The target, a STAS/SEC14 domain-containing protein from Cytophagales, has this sequence: MPRQQPEEITASRLEEMRTPTGKIFLQIDLAPQERWIYNNWIGYPTHENVAKGAMKYLDWMQAKGLSAVLNDNRQLVGRWDGSIDWLEKNWIPYAVKTGLKFWAHLDNPGTLSVNSADLLIARTRGKFEVKIFDDQAAAEHWLLERQKAKR

The starting design, a 69-residue minibinder, has this sequence: MTVAELKRIRRKLKRELKEVQAKYAGMPNNPEVKLRIRLIKDEIRDLKPLIEKVKRENAANGTPNDDDD

The site consists mostly of target loops, which supply T19, P20, T21 and K23; G43, Y44 and T46; V77, G78 and R79; and G110 and T111. Target helices add E48, L112 and S113. The binder makes most of its contacts through its second helix, running from E32, against target T111 and L112, to L50, against target P20 and T21. Its first helix reaches target Y44, E48 and R79. Both chains have a K23, and these are distinct residues. All structures and outcomes here are computed, not measured in an assay.

The first mutant carries N61G, late in the binder's second helix, where the asparagine has no stable contact with the target. The binder with N61G is predicted to match the running best, which is still the starting design. G61 makes no contact either. Glycine tends to destabilize helices, but this position is probably too far from the interface for that to matter. The edit is not retained.

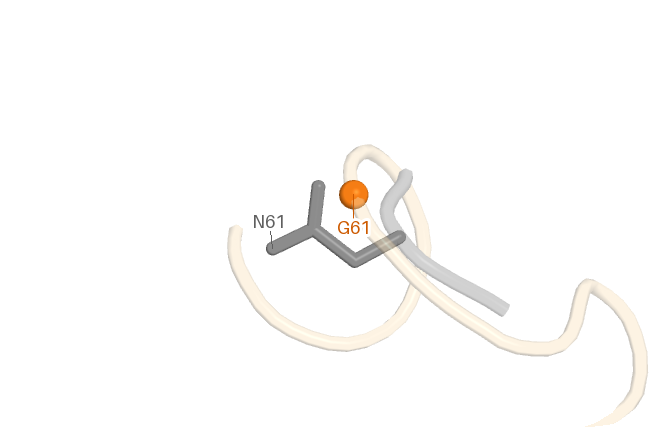
N61G, with no target residue near enough to draw; close-ups show the old side chain in gray, the new one in orange and target residues in blue. Only one of the repeated predictions is pictured each time, with dashes for its possible hydrogen bonds; the description keeps to bonds found in a majority of the models.

D46V replaces a second-helix aspartate that rests against target T21 and forms a salt bridge with target K23. With D46V, predicted binding weakens sharply, and the edit is discarded. The mutant has no reliable pose from which to read contacts. Valine cannot pair with a lysine, and its branched side chain is poorly suited to a helix, so both lost charge pairing and local strain could contribute.

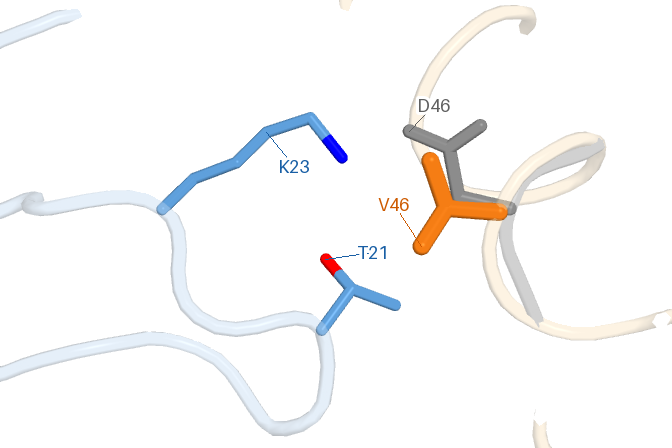
D46V laid onto the earlier design's pose, with target T21 and K23.

One turn earlier, E43K reverses the charge of a glutamate that hydrogen-bonds to target T19 and T21, packs against T21 and also pairs with target K23. The computed effect of E43K on binding is strongly unfavorable, and the starting design stands. Again the binder cannot be placed with confidence. Lysine cannot accept hydrogen bonds as the carboxylate does, and it would put a positive charge beside the target's lysine, which plausibly explains the size of the loss.

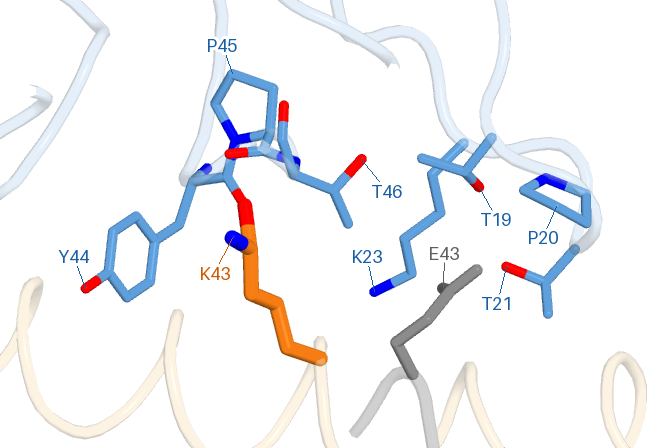
E43K, with target T19, P20, T21, K23 and Y44 among the residues shown.

The next mutant is K23L/E32H. Binder K23, in the first helix, lies near the like charge of target R79. E32, early in the second helix, packs against target T111 and L112 and hydrogen-bonds to the L112 backbone. If these edits were made, binding would probably be compromised, so neither is kept. The pose is uncertain. Histidine may fail to reproduce the glutamate's backbone hydrogen bond, but its effect cannot be separated from that of the leucine.

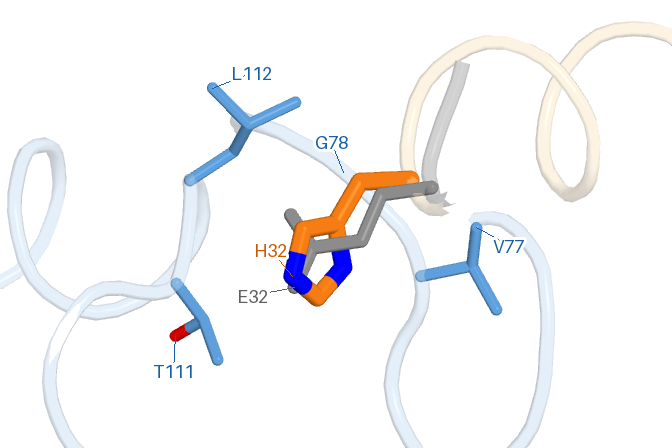
E32H laid onto the earlier design's pose, with target V77, G78, T111 and L112.

K12E/K23V changes two first-helix lysines, one paired with target E48 and the other close to target R79. In the model, the two edits together appear to leave binding unaffected, and they are not carried forward. E12 only grazes target H47, V23 has no stable contact, and binder E32 loses its hydrogen bond to the target L112 backbone. Either these interactions contribute little, or relief of the repulsion near R79 offsets their loss.

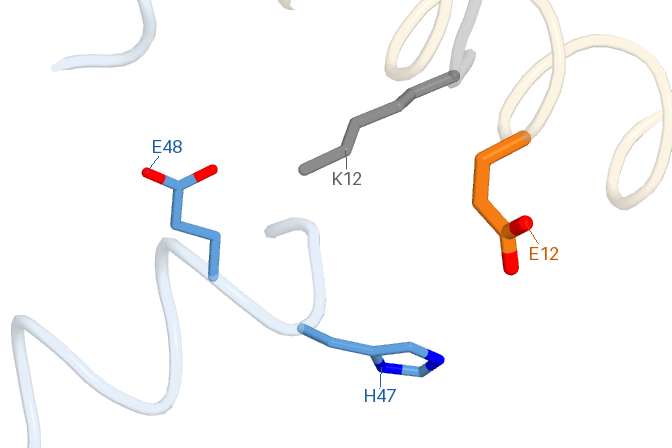
K12E, with target H47 and E48.

L35I exchanges a second-helix leucine that packs against target V77 for its isomer. The binder with L35I is predicted to underperform the running best, and leucine stays. No dependable pose emerges. Because size and hydrophobicity are conserved, shape is the likely cause: isoleucine branches next to the backbone, where it may crowd V77 or disturb the helix.

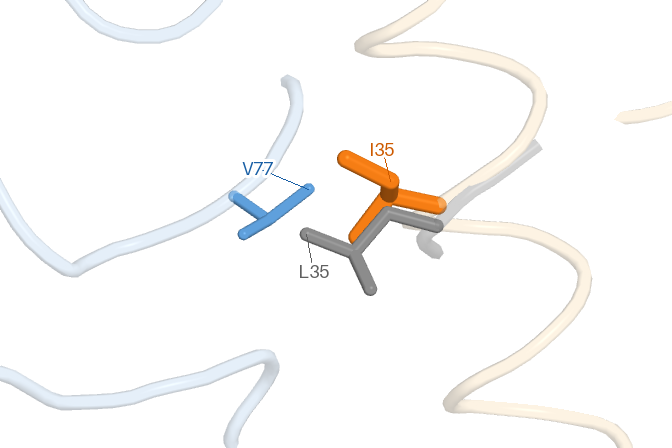
L35I, with target V77.

L13M alters a first-helix leucine that makes only glancing contact with target T46. With L13M, predicted binding improves, and this mutant becomes the running best. M13 lightly touches both target Y44 and T46. Elsewhere, binder R36 gains a hydrogen bond to the target V77 backbone and packs against target R79. The methionine's own contacts are too slight to explain much, although its flexible, unbranched side chain may let the helices settle more closely onto the target.

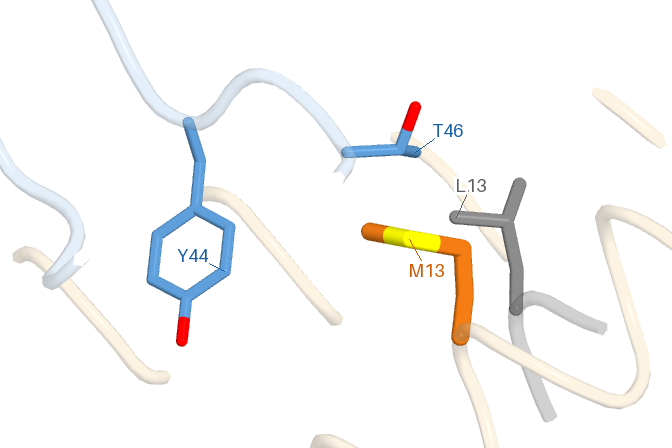
L13M, with target Y44 and T46.

On this background, E16Q/K23L neutralizes two first-helix charges. E16 packs against target Y44 and hydrogen-bonds to it, while binder K23 remains near target R79. The computed effect on binding is strongly unfavorable, and both edits are dropped. The model gives no trustworthy pose. Glutamine preserves the shape of glutamate but is a weaker hydrogen-bond acceptor, which could loosen the hold on Y44. However, K23L also appears in the weaker K23L/E32H mutant, so the leucine may share responsibility.

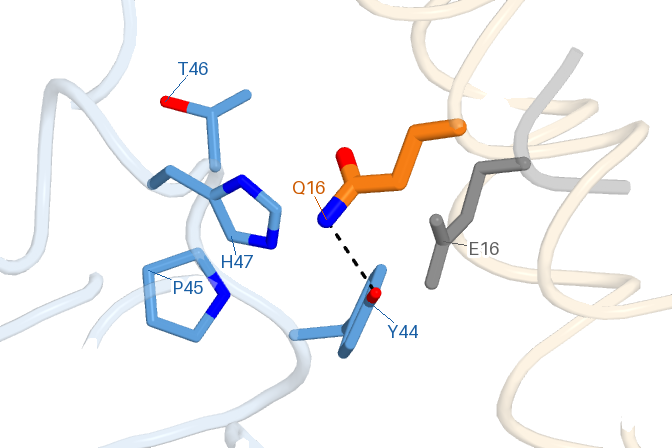
E16Q, with target Y44, P45, T46 and H47.

K23E, made alone, reverses the charge of the binder lysine facing target R79. If this edit were made in the running best, binding would probably be compromised, and it is not adopted here. E23 does form a salt bridge with R79, but it also lies near the like charge of target D81. Binder R36 shifts, giving up its hydrogen bond to target V77 and its packing against V77 and R79, and bonding to the R79 backbone instead. Binder E43 gains a hydrogen bond to target T19. In this setting, the new repulsion and the rearrangement of R36 may outweigh the salt bridge.

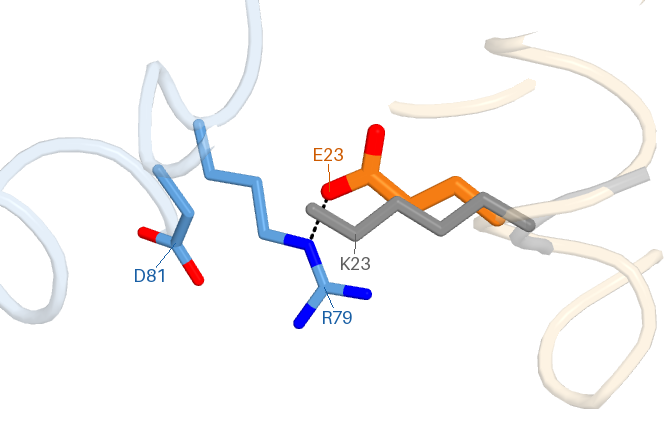
K23E, with target R79 and D81 and the old binder laid onto the new pose.

R36M replaces a second-helix arginine at the center of the interface. R36 packs against target Y44, V77, R79 and L112 and hydrogen-bonds to the V77 backbone, but its charge sits close to that of R79. The modeled edit appears to enhance binding greatly, and the mutant, now carrying L13M/R36M, becomes the running best. M36 packs against target Y44, G78 and L112. Methionine keeps a long, flexible side chain on this largely nonpolar patch without burying a charge beside R79. That relief apparently matters more than the lost hydrogen bond.

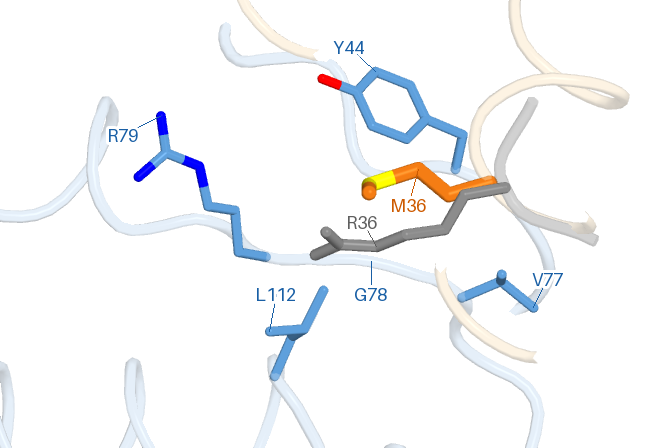
R36M, with target Y44, V77, G78, R79 and L112.

E16P/D46N edits both helices, at the glutamate bonded to target Y44 and the aspartate that contacts target T21 and K23. The binder with E16P/D46N is predicted to underperform the running best and is set aside. P16 scarcely reaches Y44, and N46 keeps the T21 packing but has no salt bridge. Binder E43 also loses its salt bridge to target K23, and binder Y24 no longer packs against target R79. Proline may distort the first helix while asparagine weakens charge pairing on the second, and either could account for the result.

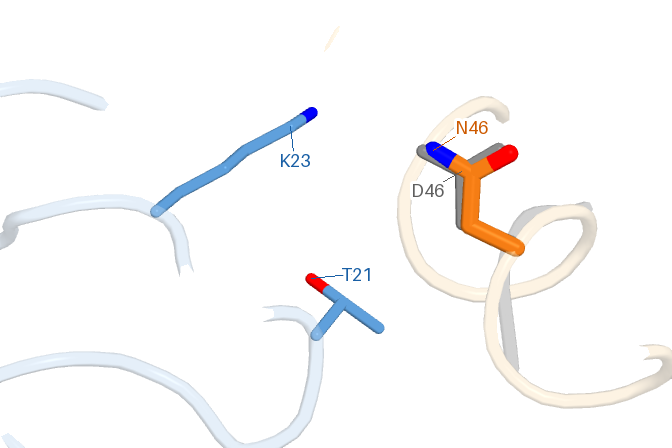
D46N, with target T21 and K23.

R11K swaps one basic residue for another at a first-helix position with no persistent target contact. With R11K, predicted binding holds steady, and the running best is unchanged. K11 likewise stays clear of the target, as expected for a conservative edit outside the interface. Binder Y24 gains a hydrogen bond to target R79, with no evident benefit.

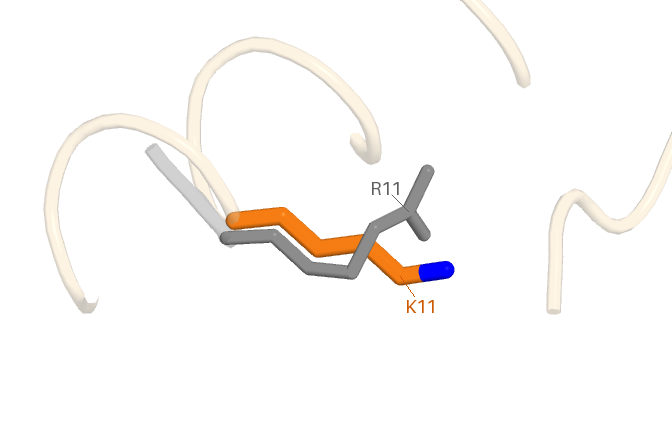
R11K, with no target residue close enough to be shown.

Y24F/E32K removes the hydroxyl from a first-helix tyrosine that packs against target R79 and L112, and reverses the charge of the glutamate that contacts target T111 and L112. The computed effect on binding is unfavorable, so the pair is discarded. F24 retains only the R79 contact, and K32 hydrogen-bonds to the target G110 backbone in place of the glutamate's contacts. Binder E16 also shifts its packing from target Y44 to H47. Both edited positions let go of L112, a plausible cause of the loss, though neither edit is tested alone.

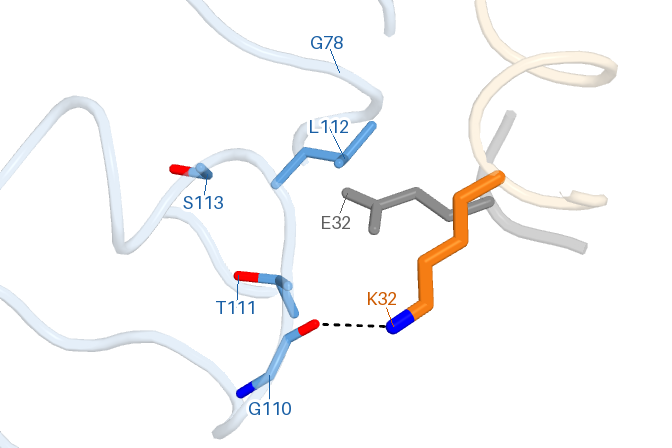
E32K, with target G78, G110, T111, L112 and S113.

E16D shortens the acidic side chain that packs against and hydrogen-bonds to target Y44. If E16D were made, binding would probably be unchanged, and the glutamate is retained. D16 preserves both interactions, and binder M13 now packs against Y44 as well. Together with the glutamine and proline mutants, this suggests that the carboxylate matters more than side-chain length, although each of those mutants carries a second edit.

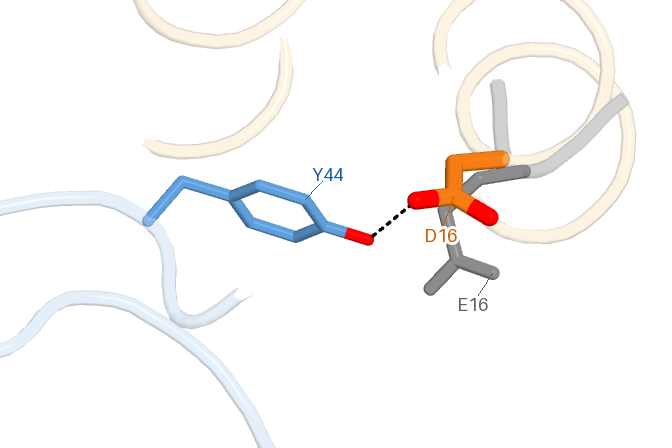
E16D, with target Y44.

L35A truncates the second-helix leucine that rests on target V77. In the model, this edit appears to leave binding unaffected, and it is not kept. A35 makes only marginal contact with V77, while binder L39 gains packing against target Y44, perhaps in compensation. Since alanine is tolerated here and isoleucine was not in an earlier background, a helix-friendly shape may matter more than hydrophobic bulk.

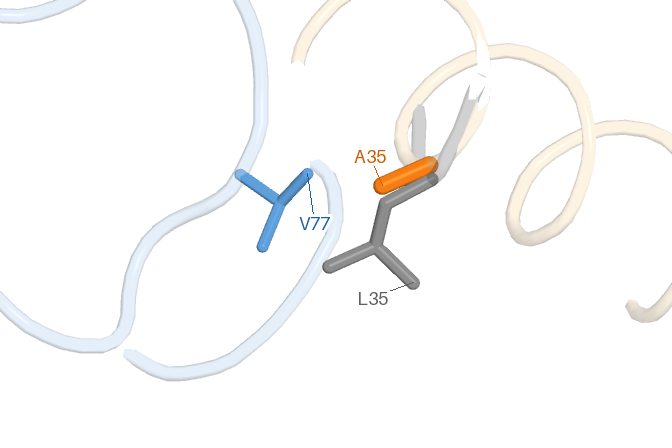
L35A, with target V77.

Y24W/E43A enlarges the binder's aromatic residue against target R79 and L112 and removes the carboxylate that engages target T21 and K23. The binder with Y24W/E43A is predicted to underperform the running best, and neither edit is carried forward. W24 keeps both packing partners and binder L39 gains contact with target Y44, but A43 has no stable contact. Loss of the glutamate is the likelier cause, consistent with E43K, although a cost from tryptophan cannot be excluded.

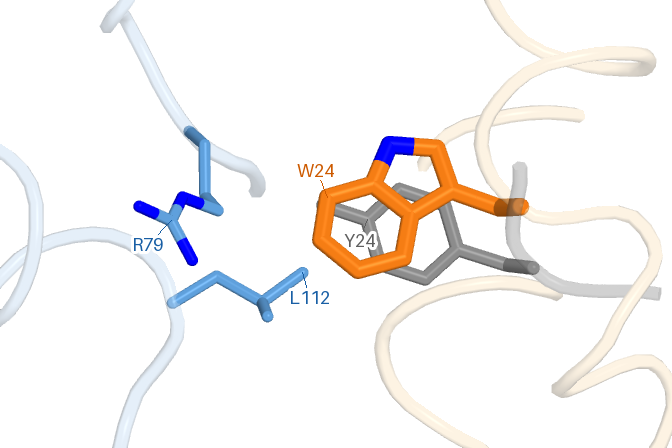
Y24W, with target R79 and L112.

N29G/E52A changes an asparagine in the loop between the binder's helices and a glutamate in the second helix, neither in steady contact with the target. With N29G/E52A, predicted binding holds steady, and the running best stays as it is. The new residues make no lasting contacts either. Glycine is generally at home in loops and alanine in helices, so the fold is probably undisturbed.

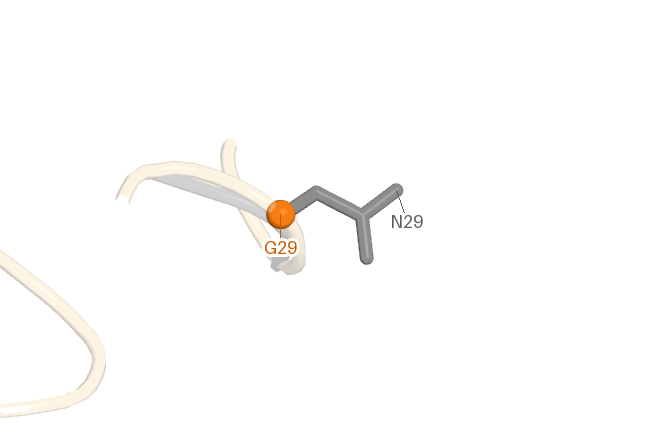
N29G, with no target residue within drawing range.

R8K/K23E combines two first-helix edits. R8 has no stable target contact, and binder K23 still faces the like charge of target R79. The computed effect on binding is favorable, and the mutant becomes the running best. K8 remains off the interface, while E23 forms a salt bridge with R79, this time with no close approach to target D81 apparent. K23E alone lowered predicted binding while the binder had R36, so M36 may be what allows the salt bridge to pay off. That remains an inference, because R8K is not tested separately.

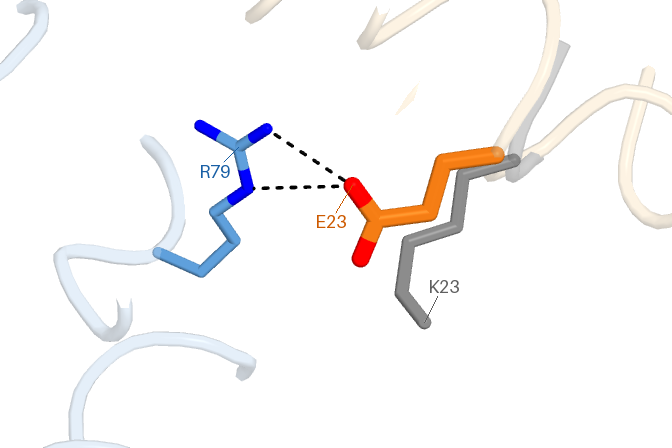
K23E, with target R79.

This mutant is the best design overall. It carries R8K/L13M/K23E/R36M, has a confidently modeled interface, and is predicted to bind far better than the starting design. Its sequence is: MTVAELKKIRRKMKRELKEVQAEYAGMPNNPEVKLMIRLIKDEIRDLKPLIEKVKRENAANGTPNDDDD

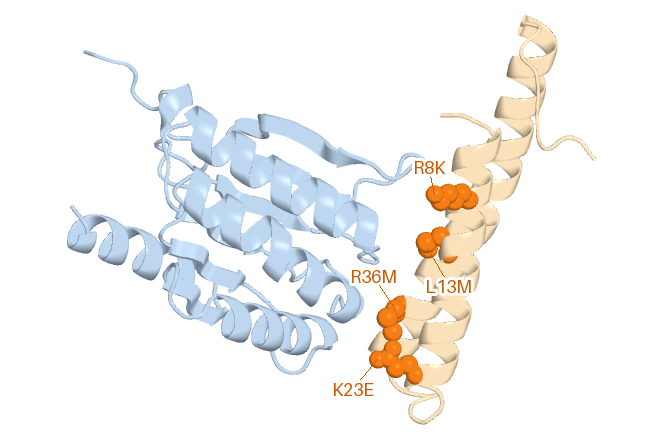
The final complex, with the target in pale blue, the binder in pale orange and the side chains that differ from the start as orange spheres.

The predictions favor a binder with a nonpolar center flanked by acidic side chains. At the center, binder position 36 does much better with methionine than with arginine against target Y44, G78 and L112. Methionine is also preferred to leucine at binder position 13, beside target T46. Binder L39 and I40 complete the packing around target G43, Y44 and V77, and M1, I9, L47 and L50 cover the target's P20 and T21, though none of these binder residues is varied.

Around this center, the predictions favor binder E43 and D46 facing target T21 and K23, and glutamate or aspartate at binder position 16 against target Y44. In the final design, both E16 and E23 pair with target R79, but the benefit of E23 is seen only alongside M36 and K8. Binder Y24 and E32 are best left against target L112, on evidence from paired edits only. Binder position 35 accepts leucine or alanine, while the tested edits at 11, 29, 52 and 61 make little predicted difference. The features to avoid are positive charge beside target K23 or in the central patch near target R79, loss of the carboxylates at binder positions 43 and 46, isoleucine at 35 and, probably, proline within an interface helix.